Mutations in a minibinder designed against the UPF0102 protein BLM37_03420

The target was the UPF0102 protein BLM37_03420 from unclassified Candidatus Gracilibacteria, or possibly one domain of it.

Target sequence: MANISKNIGDVGEDIAARFLESKGYEILEKNFRVRGGEIDLIAKKEEKYFFVEVKFRKNSDFSHPLELFDFRKAKPFMRTFFEYISEKNIDEDDCQIDLIGILPTESGYRIFHKKSVEIDFENLHL

Starting binder, 85 residues: MSVEEEAREELRKLGLSEEDIEFLIELQKKRGVELFAGKSHFFVRPVEPVSEDVEIAIVFPLPPGVDEETIRRIIRELLRLKRQQ

This is the structural model for those sequences.
């Protein structure tokens, strides 16, 4: 009989961070917050910066990229993104936005890493 | 004992559920797998990518007392399964 007492959100972010580290990423921030927004993970690999939303899934269907990114979260996410790169003087062309989906299983987790999500922030204003 | 039966038995010793074992066996047959061990977890991912934009992995906690040599042996057994056409 298994007894799991940890908050799934904490476990998922830690698992996502460990997964990225295993692929050579350096984790710069966890749960980076500004007024009006936050980003779950910010990582670096070589000369590139990665801004990552971590989501828990209840179903194994990761075939729809648009379902992985909640449109209502896009504005707060992008506000946080622009504030971070401005503060750190990071070139936007050196940045990438990713999604990591985490699906718990009976004995482990399945990770889905969707790279380079398109966000059209011109449409976010109207 | 067949290669597949040996791999399944080793994965059961790690505490993997039958559902997760079946998934790993099918993934190895379909796309091949590679393993990475961390401090408290090990990660399995396909050699043949699912797509250009999506990478997948499966992660399991390491059981208490399981050392790196044991994980390497289990990886070796899993990799003996031949990939399907």
């Amino acid at each position: 009989m298994a007894n799991i007492s940890k908050n799934i959100g904490d476990v998922g972010e830690d698992i996502a961070a460990r997964f990225l580290e295993s692929k050579g990423y350096e984790i710069l921030e966890k749960n980076f917050r500004v007024r009006g927004g936050e980003i779950d993970l910010i990582a670096k690999k070589e000369e590139k910066y990665f801004f990552v939303e971590v989501k828990f899934r209840k179903n194994s269907d990761f075939s729809h990229p648009l379902e992985l990114f909640d449109f209502r979260k896009a504005k707060p996410f992008m506000r946080t993104f622009f504030e971070y790169i401005s503060e750190k003087n990071i070139d936007e062309d050196d940045c990438q936005i990713d999604l990591i989906g985490i699906l718990p299983t009976e004995s482990g987790y399945r990770i889905f890493h969707k790279k380079s999500v398109e966000i059209d922030f011109e449409n976010l204003h109207l | 004992m067949s290669v597949e039966e040996e791999a399944r038995e080793e994965l059961r010793k790690l505490g993997l559920s039958e559902e997760d074992i079946e998934f790993l066996i099918e993934l190895q047959k379909k796309r091949g797998v590679e393993l990475f061990a961390g401090k408290s977890h090990f990660f399995v991912r396909p050699v043949e990518p699912v797509s250009e934009d999506v990478e997948i992995a499966i992660v399991f906690p390491l059981p208490p007392g399981v050392d790196e040599e044991t994980i390497r042996r289990i990886i070796r057994e899993l990799l003996r399964l031949k990939r399907q056409q």

The target site comprised a helix face (I15, R18, F19, S22, K23), a loop (T105 to G108) and a strand (Y109 to K115), which paired with the binder's third strand. All structures and binding effects are computed estimates, not yet confirmed by experiment. Each round mutated the template, the best binder up to that point.

Round 1. I56W replaced a third-strand isoleucine that packed against target F112. The variant was predicted to bind less avidly than the template. Tryptophan kept that contact and reached target F62, so lost packing did not explain the decline.

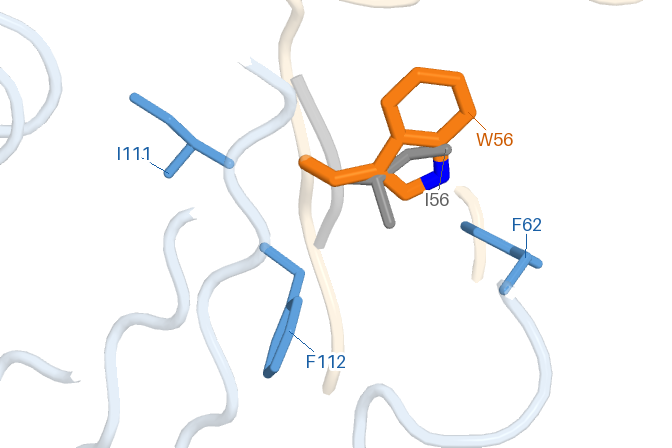
I56W near target F62, I111 and F112, with the old side chain gray, the new one orange and target residues blue. These views use one predicted model apiece and draw its polar contacts as dashes; the text goes by what most predictions agree on, which may be fewer bonds.

Round 2. E55Q neutralized a third-strand glutamate that formed salt bridges with target K23 and K115. In the model, it appeared to impair binding severely. Glutamine kept the backbone hydrogen bond to target H113, but the bridges vanished and contacts elsewhere loosened. The negative charge probably anchored the strand between these lysines.

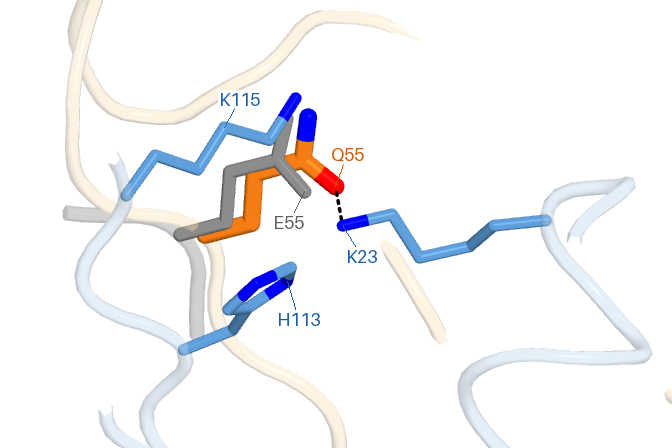
E55Q near target K23, H113 and K115.

Round 3. R45E reversed a second-strand positive charge lying close to target K23. The model predicted a far weaker interface. No reliable binding pose emerged, although opposite charges should attract, and the cause remained unclear.

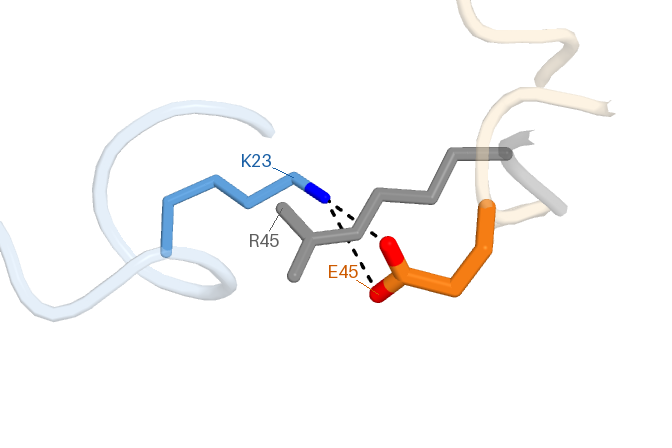
R45E near target K23.

Round 4. G38T replaced a loop glycine that had no lasting target contact. The variant was expected to bind more avidly and became the template. Threonine showed no lasting contact here either, so the gain may have been indirect, perhaps from a stiffer loop.

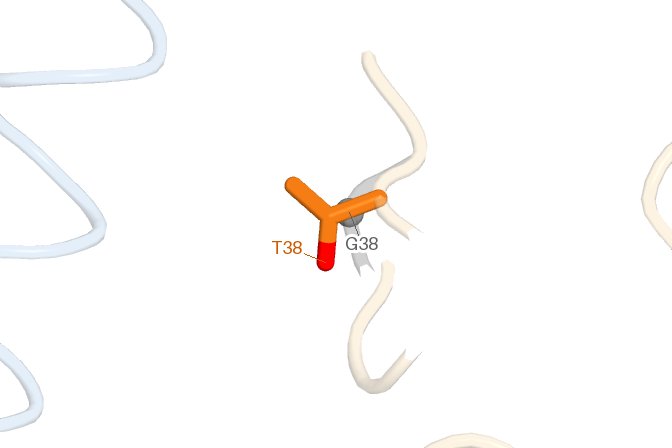
G38T, with no target residue close enough to draw.

Round 5. F43A/I56T/F60L changed strand residues that packed against the target, F43 on R18, F19 and I111, I56 on F112, and F60 on S107 and G108. The set appeared to impair predicted binding greatly. A43 lost its contacts and L60 retained only target S107, while T56 kept target F112 and hydrogen-bonded to the I111 backbone. Reduced hydrophobic packing was a plausible cause, though no mutation was isolated.

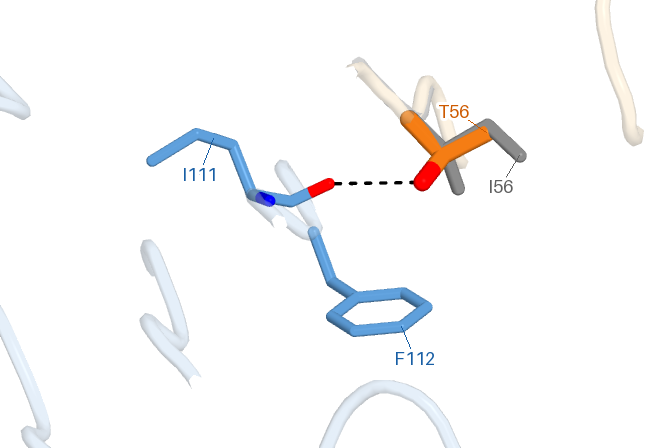
I56T near target I111 and F112.

Round 6. H41W/D53E/V54Q altered H41, which grazed target I15, and D53 and V54, which packed against target K114, D53 through a salt bridge as well. The modelled interface was about as strong as before, and the template stayed. W41 packed against target V11, I15, R18 and Y109 and hydrogen-bonded to D14, but E53 and Q54 lost hold of target K114. Gains and losses may have cancelled.

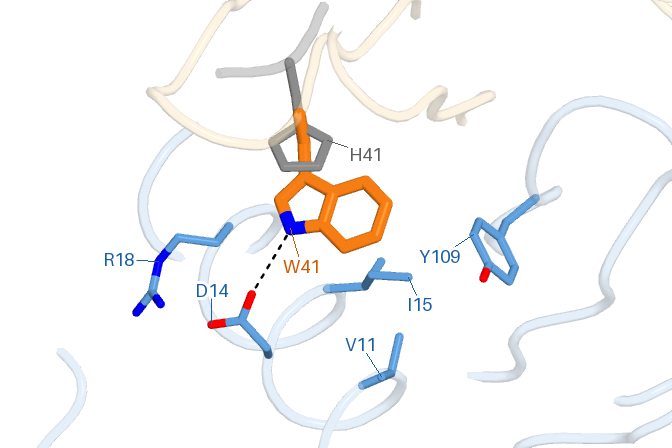
H41W near target V11, D14, I15, R18 and Y109.

Round 7. D20Q/F23A/F43L changed second-helix D20, hydrogen-bonded to target T105 and S107, its neighbor F23, resting on target R110, and F43, on the target helix. The variant was predicted to bind far less avidly. It could not be placed reliably, perhaps because polar and aromatic anchors were removed together.

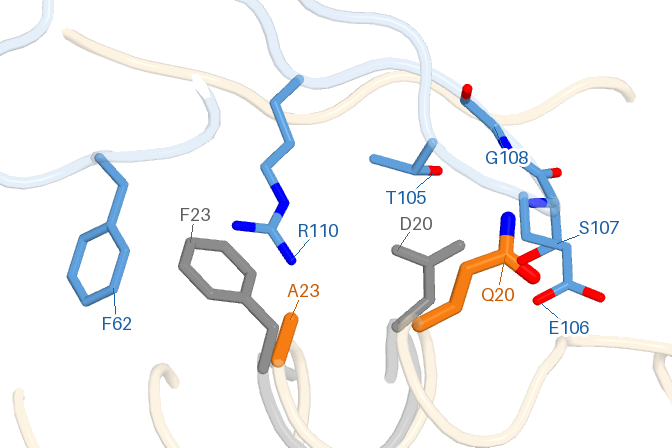
D20Q and F23A, superimposed on the template's pose, near target T105, S107 and R110.

Round 8. F23Y/D53P/V54H modified the residue lying against target R110 and the pair beside target K114. Computed binding appeared severely impaired. Y23 kept its contact and H54 added target H64 and L66, but P53 lost the salt bridge and the backbone hydrogen bond to target K115. Proline, which lacks an amide hydrogen, may have disrupted the strand pairing.

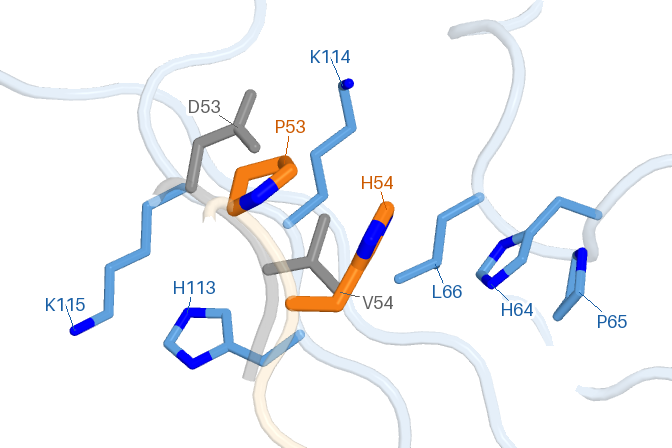
V54H and D53P near target H64, L66, K114 and K115.

Round 9. S51E added charge at a loop position without persistent target contact. The model predicted a weaker interface. E51 only brushed target H64 and P65, while binder D53 lost its salt bridge to target K114 and binder V54 its packing there. The glutamate possibly shifted the loop.

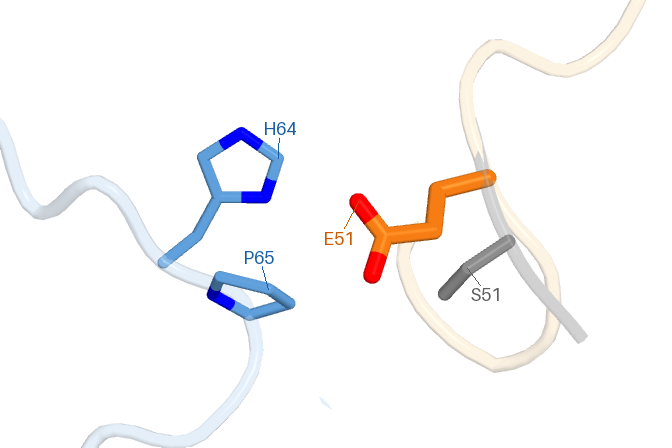
S51E near target H64 and P65.

Round 10. S17P/H41G/I56L changed loop residue S17, which touched target E106 and hydrogen-bonded through its backbone to S107, along with H41 near target I15 and I56 on target F112. Far less avid binding was expected, and no dependable pose was found. Proline may have blocked the backbone bond, but the three effects were inseparable.

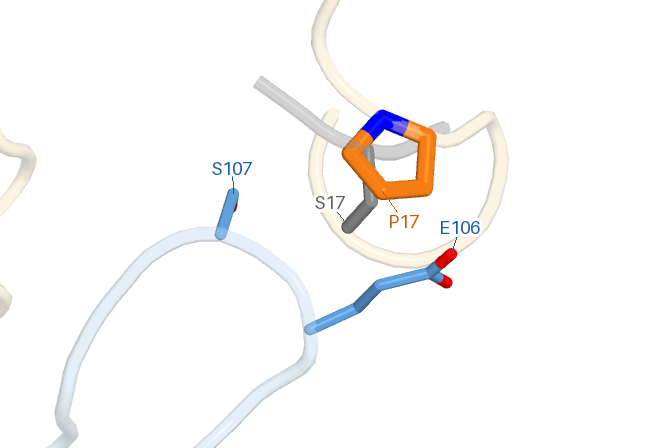
S17P near target E106 and S107.

Round 11. F23Y/A37S/S40E changed the ring against target R110 and two residues without stable target contacts, in the first strand and following loop. The set appeared to improve predicted binding and was carried forward. Y23 still packed against target R110, and S37 and E40 gained no stable contacts. The contacts did not explain the gain or single out a mutation.

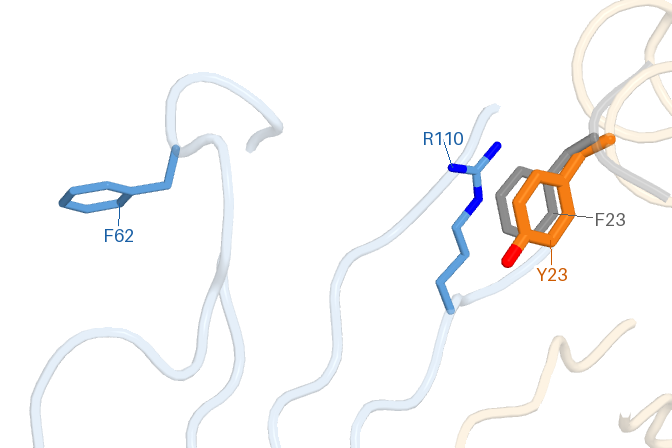
F23Y near target F62 and R110.

Round 12. P46T/V47L/D53G changed two residues lacking steady target contacts and the aspartate paired with target K114. The model indicated a weakened interface. T46 and L47 gained nothing, and G53 kept only the backbone bond to target K115. Losing the K114 interaction or stiffness around the loop may have contributed.

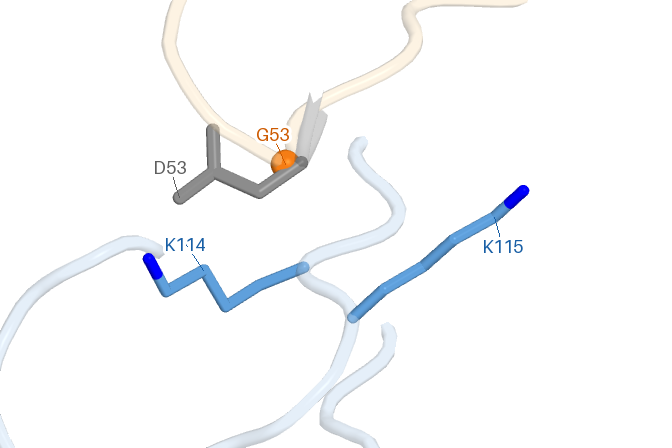
D53G near target K114 and K115.

Round 13. L16V/E19A/R45Q altered L16, which grazed target S107, E19, near the like-charged target E106, and R45, now hydrogen-bonded to target S22. The variant was predicted to bind about as well as the template and was not retained. V16 and A19 touched the target loop only lightly, and Q45 hydrogen-bonded to target K23. Neither original charge seemed essential.

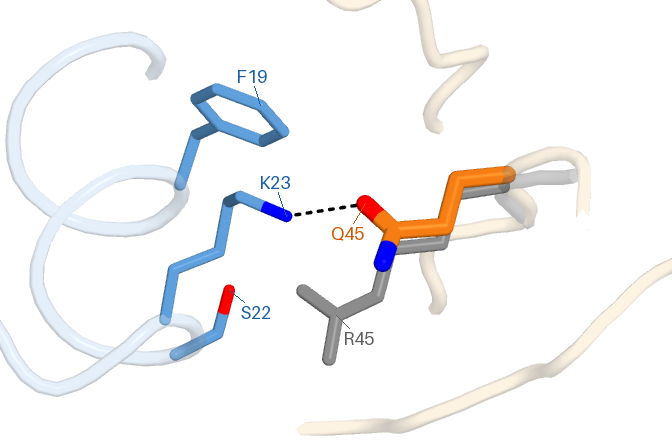
R45Q near target F19, S22 and K23.

Round 14. D53A/I56T/P61I replaced the partners of target K114 and F112 and a third-strand proline that skimmed target S107. Modelled binding appeared greatly impaired, with no trustworthy pose. Changes at both ends and the middle of the strand may together have undone its pairing.

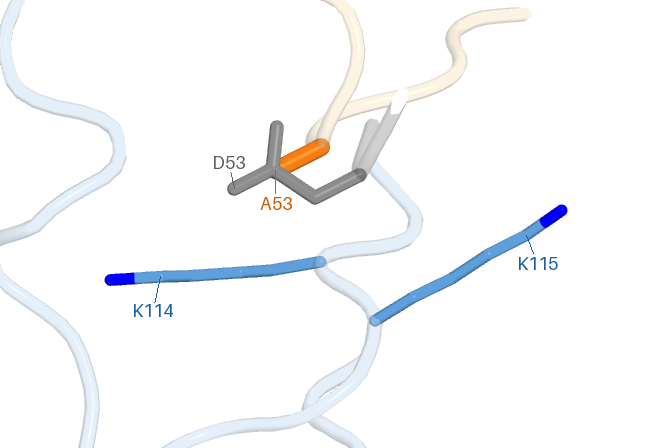
D53A near target K114 and K115.

Round 15. I58L exchanged a third-strand residue packed against target R110 for its isomer. The model left interface strength essentially unchanged, and I58 was kept. Leucine held the same contact, and binder V59 gained packing against target I15. Either aliphatic shape apparently sufficed.

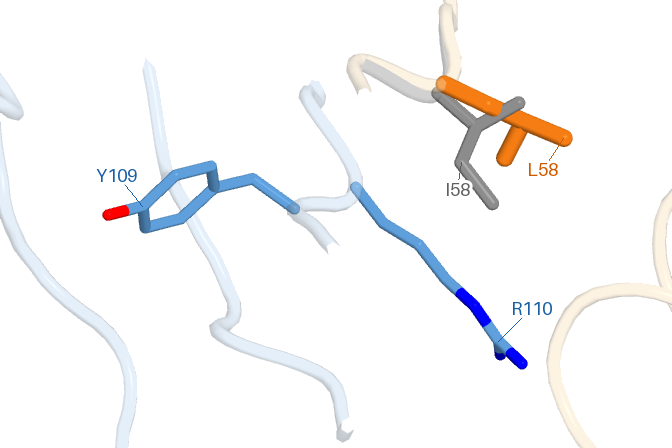
I58L near target Y109 and R110.

Round 16. E19D/D20N/A57G changed the acid near target E106, the aspartate bonded to target T105 and S107, and a third-strand alanine against target F19 and I111. Less avid binding was predicted. D19 made no lasting contact, N20 kept only a bond to target S107, and G57 retained its backbone pairing but lost its packing. Either loss could have outweighed new packing by binder R45 on target F19 and K23.

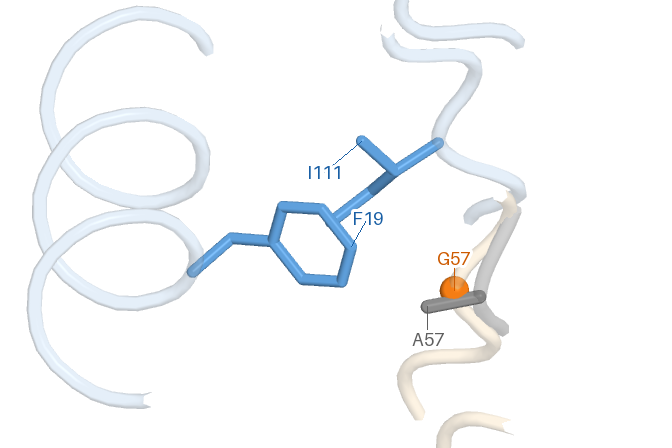
A57G near target F19 and I111.

Round 17. D20R/F36Y/A57M enlarged the same aspartate and alanine, plus a first-strand phenylalanine on target S22. The combination appeared to impair predicted binding severely, leaving no credible pose. Arginine probably could not replace aspartate's hydrogen bonds, and methionine may have crowded target F19 and I111.

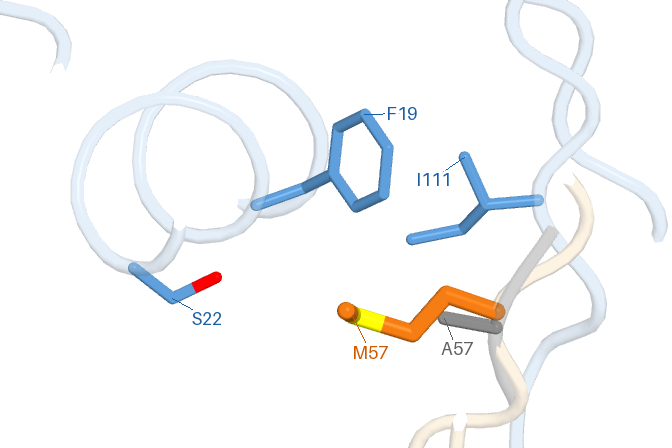
A57M near target F19, S22 and I111.

Round 18. D20M alone replaced the aspartate that bonded to target T105 and to the side chain and backbone of S107. The model predicted a much weaker interface. Methionine made no steady contact, and binder S17 lost its packing against target E106. A short carboxylate probably secured this loop, consistent with the declines in every variant that replaced D20.

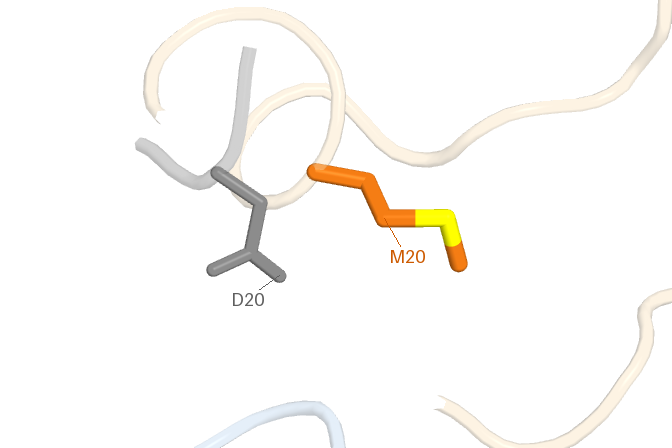
D20M, with the old binder superimposed on the new pose and no target residue close enough to draw.

The best design came from round 11 and carried F23Y/A37S/G38T/S40E. It was predicted to bind better than the starting binder, with a confidently modelled interface in which binder T38 now packed against target R18.

Final binder: MSVEEEAREELRKLGLSEEDIEYLIELQKKRGVELFSTKEHFFVRPVEPVSEDVEIAIVFPLPPGVDEETIRRIIRELLRLKRQQ

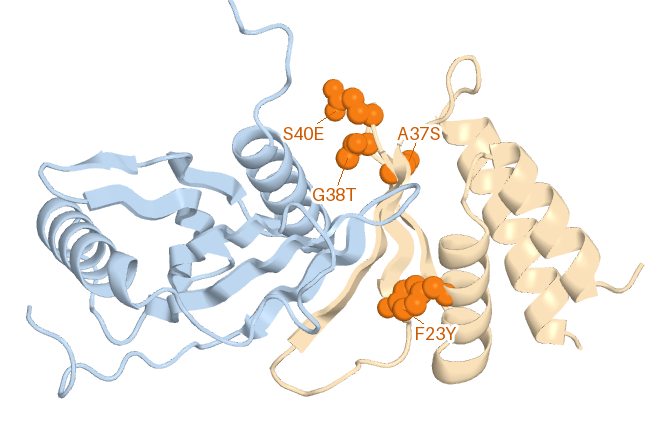
The final complex, target pale blue and binder pale orange, with side chains that differ from the start as orange spheres.

Overall, the predictions favored a binder strand paired with the target through the backbones of positions 53, 55, 57 and 59. The clearest side-chain requirements were E55, between target K23 and K115, and D20, at target T105 and S107. Isoleucine was preferred to tryptophan at 56, isoleucine or leucine suited 58, and threonine was preferred to glycine at 38. Evidence from combined mutations, which was less certain, supported S17 at the target loop, an aromatic ring at 23 against target R110, F43 and a small A57 against target F19 and I111, F60 over target S107 and G108, and an acid at 53 near target K114. The predictions argued against neutralizing E55, replacing D20, adding glutamate at 45 or 51 and, more tentatively, introducing proline at 17 or 53.